Mutations in a nanobody designed against molybdopterin synthase catalytic subunit

The target is molybdopterin synthase catalytic subunit: MDCIKITTDKIEVAESLSSLSNPSCGATACFIGTTRDSFEGKKVKQLSYEAFGKMALKELRKISDAMKSEWPIANVALIHRIGTVPVCETSVLVAASSAHRKDALEAVSFGIDAIKAKVPIWKKEEYEDGTYQWKENCECKNSVKHLTNEPE

The starting nanobody, numbered sequentially along its chain, is: EVQLLESGGGLVQPGGSLRLSCAASGFTFSDYIFSWVRQAPGKGPEWVSGISRFEGGAYYADSVKGRFTISRDNSKNTLYLQMNSLRAEDTAVYYCARYSPYYDSDDGDPDYRGQGTLVTVSS

A model of the two together, with the target as the first chain:
Amino acid sequence: MDCIKITTDKIEVAESLSSLSNPSCGATACFIGTTRDSFEGKKVKQLSYEAFGKMALKELRKISDAMKSEWPIANVALIHRIGTVPVCETSVLVAASSAHRKDALEAVSFGIDAIKAKVPIWKKEEYEDGTYQWKENCECKNSVKHLTNEPE
Amino acid sequence: EVQLLESGGGLVQPGGSLRLSCAASGFTFSDYIFSWVRQAPGKGPEWVSGISRFEGGAYYADSVKGRFTISRDNSKNTLYLQMNSLRAEDTAVYYCARYSPYYDSDDGDPDYRGQGTLVTVSS
């Protein structure tokens, strides 16, 4: 079954992947995003994700529809956690099941790129030294942006 | 007591511009995210634009992208919507809405919404 959600709960990856099982599918592919303990030489304490939750969910559903339109995939999981995501915990899961591996792999690659580009989710990266930085959800290093001061 | 007071609406010709303001009080403005929501006569509410707690986090509905600009001034506790190249279909009551940055799909409604300001685009 499909699973499209924005949640404050911990993402249970194994359970989510098993829910994609389909007798006609020989492949499931996934991308799992996790909080790392460092970024550009700074020790990361945690990430805190914020979102326009209803709009984010609507955009996730559009991405799911696009994935199913472009590839013959059966089931999709698009799950993004918001709030505090500690180091090593999963912030995002993108997964797809299909008859053949190429379709699942390509659909997942598209799905994570689309989430990063279109979904109104952003993050606060907090460091061990008590400083922080607001960032877009984009992986591009040159897209880092700073707000007015909300230091700790 | 949380208050959100919209202003700046009025009658404008197609192709014209208006700037909406939302004055906020009763809470720490910089702790929240905001959106503009509009409701045309006989229709349900439509999300127009949203802004995060930082300057780079502006988001727009496809119908207004490139024409509308959302902004906030935390020192004045005020949210703005600059509306350019207005069209008849932009006619609606525009509401300022406050949101918690930590909500899921079940809590996706605004915490508070103002009484709205009417924008009429007519020749």

All structures and binding outcomes described here are computed rather than measured.

The first mutant carries Ile33Leu in the nanobody's CDR1, and the predicted consequence is essentially unchanged binding. Isoleucine lies against target Phe52 and Trp122. Leucine keeps Phe52 and trades Trp122 for Glu50, while binder Tyr59 gains a hydrogen bond to target Glu59. Either aliphatic shape seems to fit, and the starting design stays.

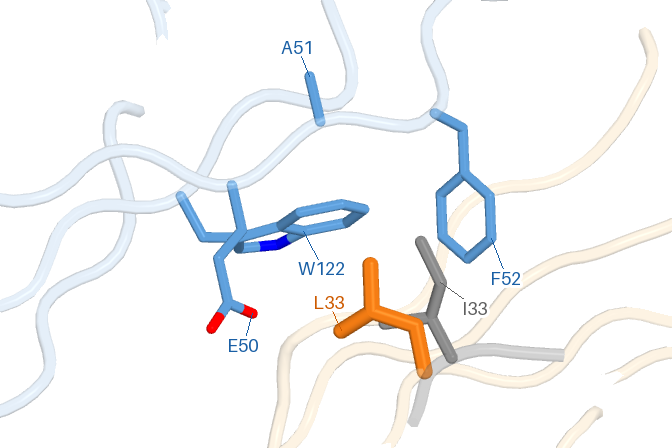
Ile33Leu near target Glu50, Phe52 and Trp122, with the old side chain gray, the new one orange and target residues blue. Here and below, any dashes link polar atoms that lie close in one sampled model; only those that persist from model to model count as bonds in the text.

When Tyr59Val is modeled in CDR2, the complex is destabilized. The tyrosine rests on target Pro120, a common pairing of rings that valine is probably too short to reproduce. The mutant cannot be placed reliably on the target and is dropped.

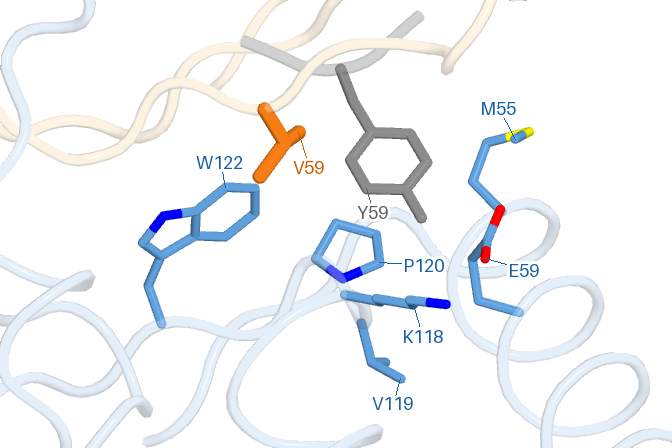
Tyr59Val with target Glu59, Pro120 and Trp122.

Owing to Ile33Phe, the complex is predicted to weaken. No convincing binding mode replaces the isoleucine's fit against target Phe52 and Trp122. Since leucine is tolerated, the likely trouble is the bulk of a rigid ring. Isoleucine stays.

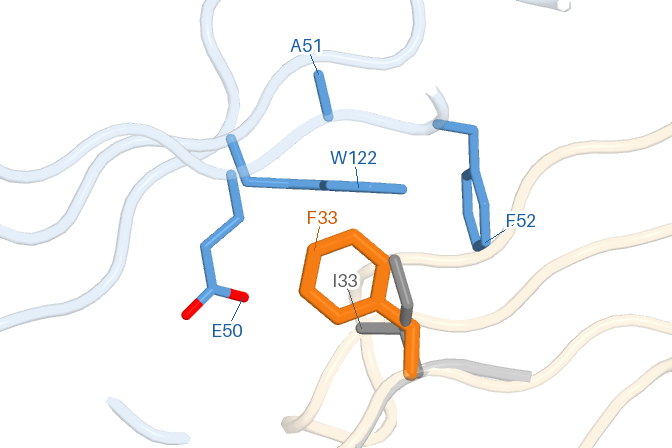
Ile33Phe with target Glu50, Phe52 and Trp122.

The predicted consequence of Ile33Leu/Asp104Arg/Ser105Asp is stronger binding, making this the best design so far. Leu33 holds target Phe52 but loses Trp122. In CDR3, Arg104 has no consistent partner where aspartate grazed the target, and Asp105 gives up the serine's contact with target Leu57 to brush Thr7 and Thr8. Binder Pro101 also leaves target Glu50. These contacts do not explain the gain. Ile33Leu alone is neutral, which suggests a role for the CDR3 changes without singling out either.

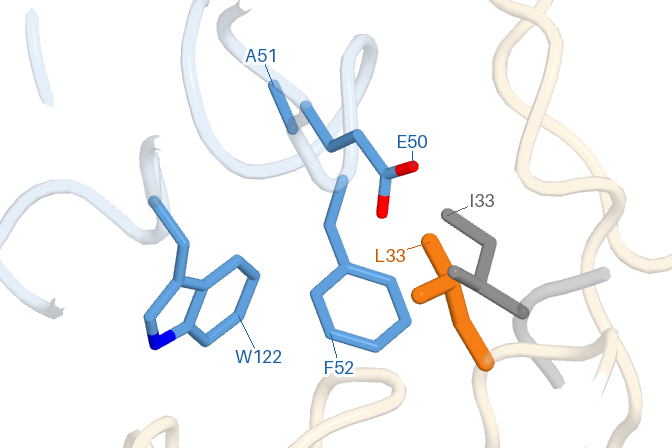
The Ile33Leu mutation with target Glu50, Phe52 and Trp122.

When Arg53Tyr/Phe54Lys/Tyr59Leu is modeled on that design, the complex is greatly destabilized, and the mutant is discarded. Arg53 formed a salt bridge with target Glu50, and Phe54 lay against Trp122 and Trp134. Tyr59 hydrogen-bonded to target Glu59 and covered Lys118, Val119, Pro120 and Trp122. No dependable arrangement emerges without them. Losing both charge pairing and aromatic packing is a plausible cause, though the blame cannot be apportioned.

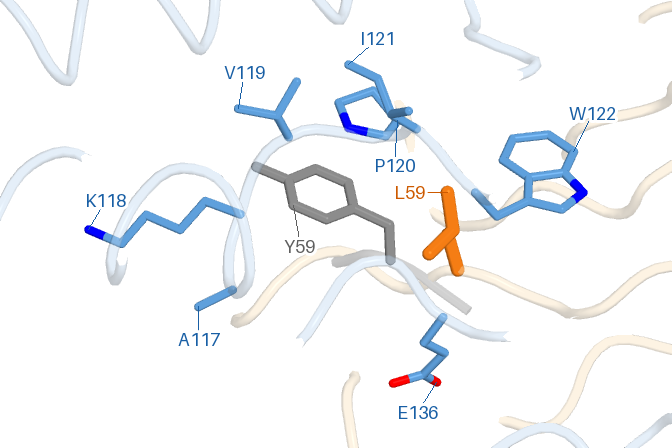
The Tyr59Leu mutation with target Lys118, Val119, Pro120 and Trp122.

With Ser52Val/Ala58Val/Asp107Gln, the modeled complex holds about as before. In CDR2, Val52 keeps the serine's contact with target Trp122 and adds Phe52, while residue 58 still only skims Trp122. In CDR3, Gln107 stays at the fringe near target Lys54. The added hydrophobic surface brings no evident net benefit, and none of these mutations is kept.

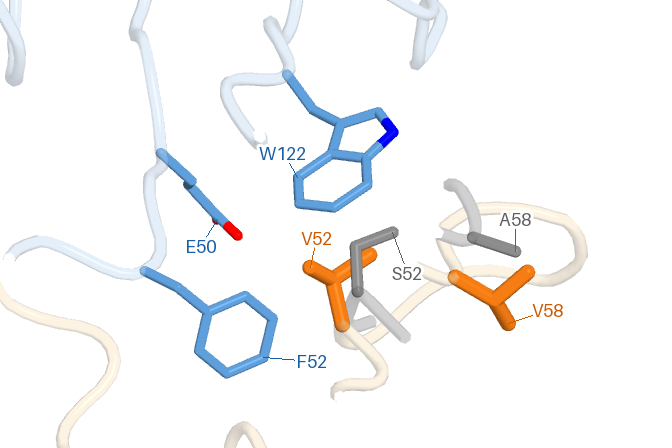
Ser52Val and Ala58Val with target Glu50, Phe52 and Trp122.

The expected consequence of Tyr59Gly/Gly108Glu/Asp109Glu is much weaker binding. Glycine removes the ring that spanned the target's Pro120 patch, and the glutamates alter CDR3 where Asp109 formed a salt bridge with target Lys54. The mutant has no trustworthy placement and is set aside. Tyr59Val makes the missing ring a likely contributor, but the glutamates may also cost something.

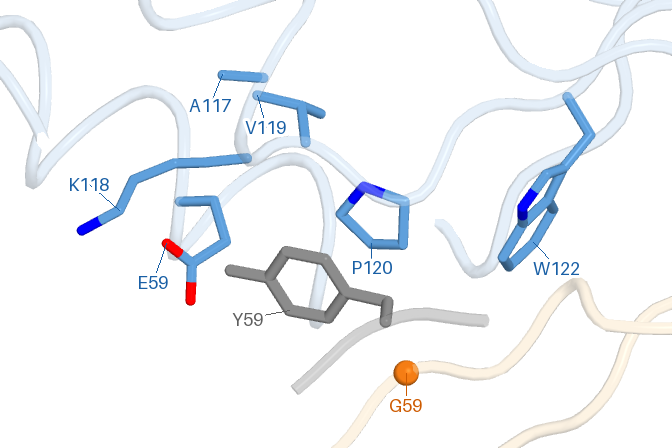
The Tyr59Gly mutation with target Glu59, Lys118, Pro120 and Trp122.

When Asp107Tyr is modeled, the complex is stabilized, and this becomes the best design so far. Aspartate only grazed target Gly53 and Lys54, and tyrosine only grazes Gly53, so the direct contacts explain little. Binder Pro101 does return to target Glu50, hinting at an indirect effect on how CDR3 sits.

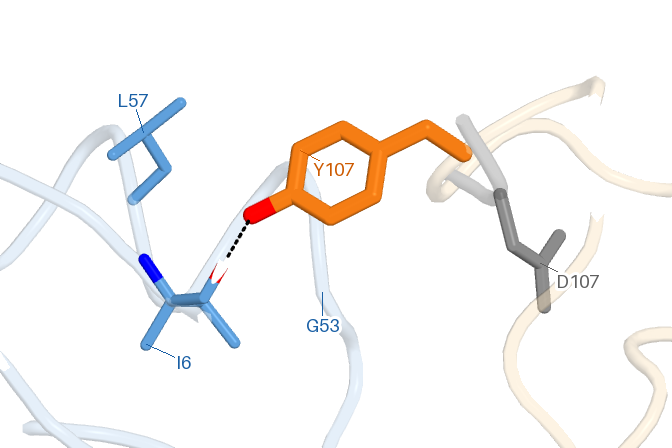
Asp107Tyr with target Ile6, Gly53 and Leu57.

Owing to Tyr99His in CDR3, the predicted complex weakens. Both rings touch target Phe52, but the nanobody shifts with histidine. A smaller, more polar ring is probably a poorer partner for that phenylalanine, and Tyr99 is retained.

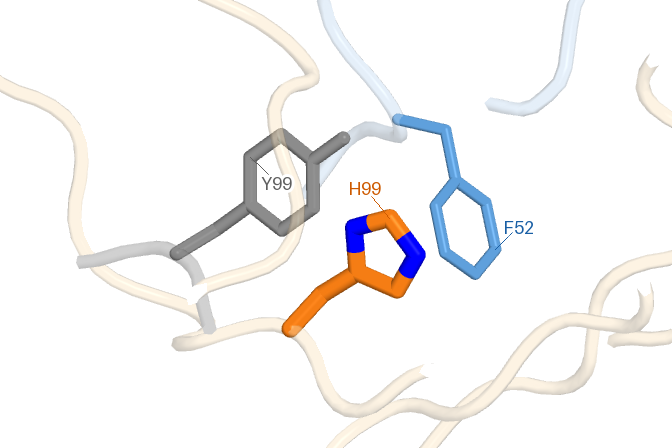
Tyr99His with target Phe52.

The computed consequence of Gly50Tyr in CDR2 is a large loss of binding. Gly50 sits just within reach of target Phe52, and with tyrosine there the nanobody finds no well-defined position. The lack of a side chain may be what leaves room for the target's ring. The mutation is rejected.

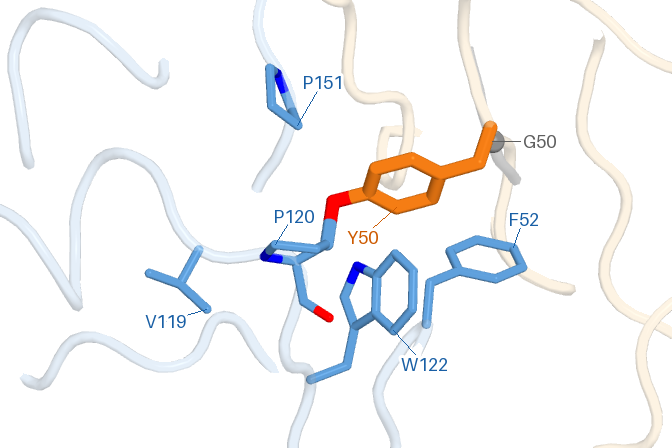
Gly50Tyr with target Phe52, Pro120 and Trp122.

When Gly50Trp is modeled, the complex is also severely destabilized, again without a credible binding mode. A second bulky residue failing beside target Phe52 supports the idea of crowding, although small side chains are untested. Glycine stays.

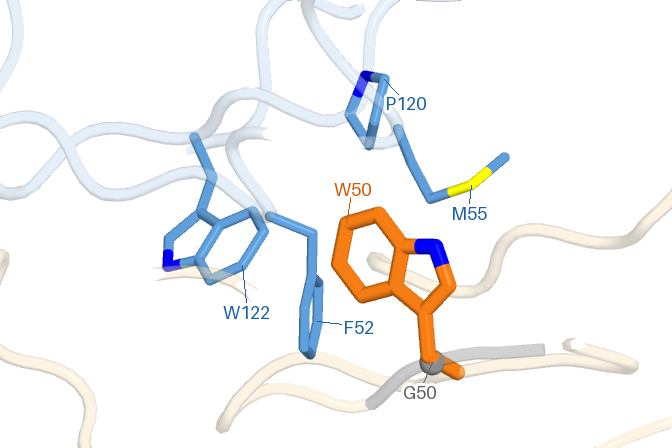
Gly50Trp with target Phe52, Met55, Pro120 and Trp122.

With Phe34Met in CDR1, the complex is predicted to remain much as it was. Both residues make only glancing contact with target Phe52, and this position probably faces the nanobody's core, where either hydrophobic side chain could serve. The mutation is not carried forward.

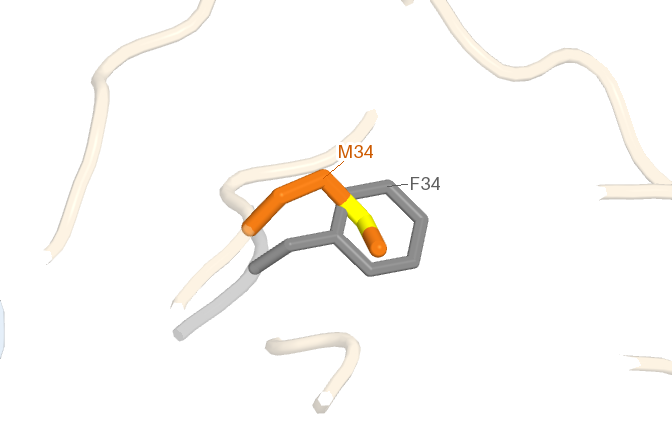
Phe34Met, with no target residue close enough to be drawn.

The predicted consequence of Ile51Tyr in CDR2 is preserved binding. Like isoleucine, tyrosine hardly reaches target Phe52. The nanobody moves and its Tyr107 comes to rest on target Lys54, but with no clear advantage, so Ile51 remains.

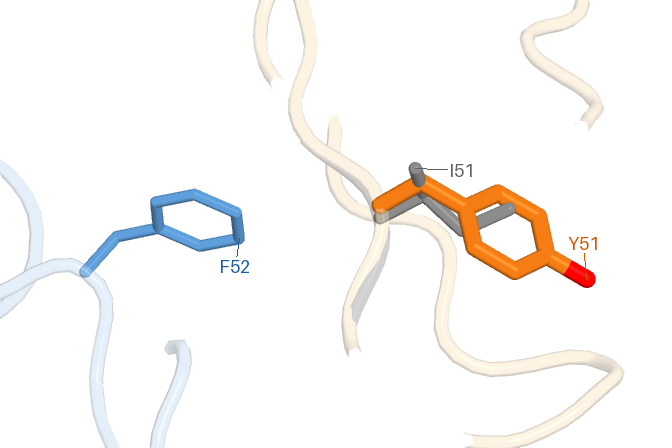
Ile51Tyr with target Phe52.

When Gly57Phe is modeled in CDR2, the complex is stabilized, giving a new best design so far. Glycine had no lasting contact, whereas phenylalanine lies against target Trp122, Trp134, Lys135 and Glu136. The nanobody resettles: its Glu55 meets target Trp134, its Phe54 leaves Trp122, and its Pro101 leaves Glu50. Covering the tryptophans with a new ring apparently outweighs those losses.

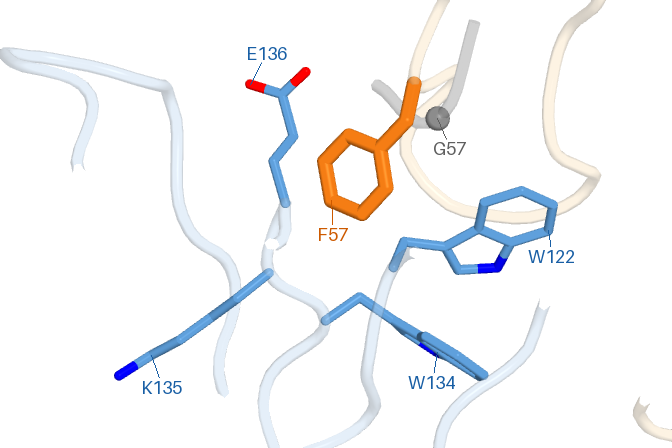
Gly57Phe with target Trp122, Trp134, Lys135 and Glu136.

Owing to Ser52Thr, the modeled complex weakens, and serine is kept. Threonine still touches target Trp122, but the nanobody shifts, bringing its Tyr107 against target Ile6 and Gly53 and into a backbone hydrogen bond with Lys54. Branching alone is an unlikely cause, since valine was tolerated in an earlier combination. Perhaps space is tighter now that binder Phe57 shares Trp122, but the contacts do not settle it.

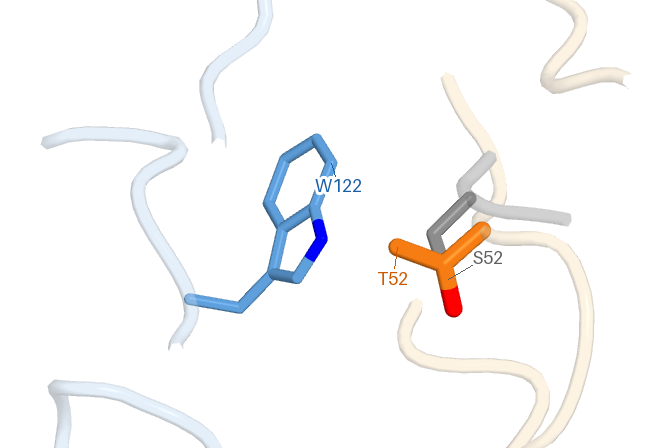
Ser52Thr with target Trp122.

The expected consequence of Tyr107Asn is little change in binding. In the best design so far, Tyr107 now lies against target Glu50, Phe52 and Trp122, with backbone hydrogen bonds to Ala51 and Gly53. Asparagine merely brushes target Gly53 and Lys54, so the contacts do not account for the tolerance. Removing aspartate's charge may have mattered more than adding a ring, although the mutant containing Gln107 showed no net gain. Tyrosine stays.

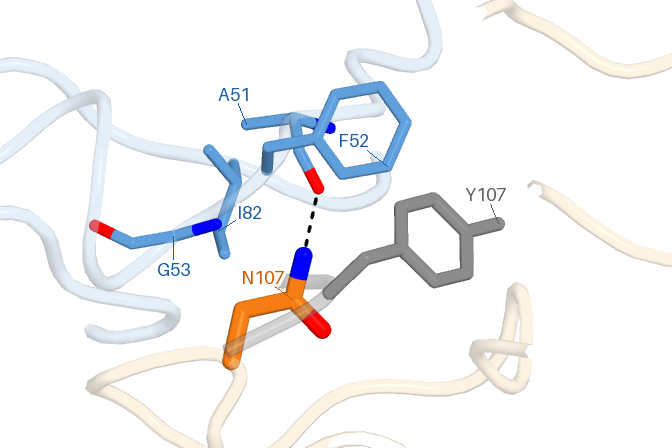
Tyr107Asn, with the old binder laid onto the new pose, beside target Ala51, Phe52, Gly53 and Ile82.

The best design overall carries Ile33Leu/Gly57Phe/Asp104Arg/Ser105Asp/Asp107Tyr. It has a confidently modeled interface and is predicted to bind far better than the starting nanobody.

Its sequence is: EVQLLESGGGLVQPGGSLRLSCAASGFTFSDYLFSWVRQAPGKGPEWVSGISRFEGFAYYADSVKGRFTISRDNSKNTLYLQMNSLRAEDTAVYYCARYSPYYRDDYGDPDYRGQGTLVTVSS

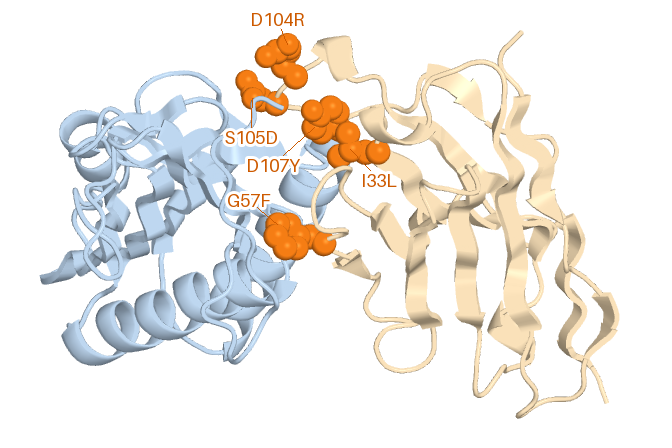
The whole final complex, with the target pale blue, the binder pale orange and side chains that differ from the start as orange spheres.

The predictions favor a binder that covers the target's Phe52, Pro120, Trp122 and Trp134 with well-fitted hydrophobic groups. Around target Phe52, that means leucine or isoleucine at binder position 33, tyrosine at 99 and glycine at 50, alongside the framework's Trp47, which was never varied. Tyrosine at binder position 59 suits target Pro120, and phenylalanine at 57 suits the tryptophans, with binder Ser52 and Phe54 beside them.

Around this core, the favored models pair binder Arg53, Asp62 and Asp109 with target Glu50, Lys62 and Lys54 respectively, though no salt bridge is tested alone. CDR3 residues 105 to 107 hydrogen-bond to the target backbone at Ala51 and Gly53. Position 107 prefers tyrosine to aspartate but also accepts asparagine. The predictions disfavor bulky rings at binder positions 33 and 50, loss of the ring at 59, histidine at 99, and threonine at 52 with Phe57 in place.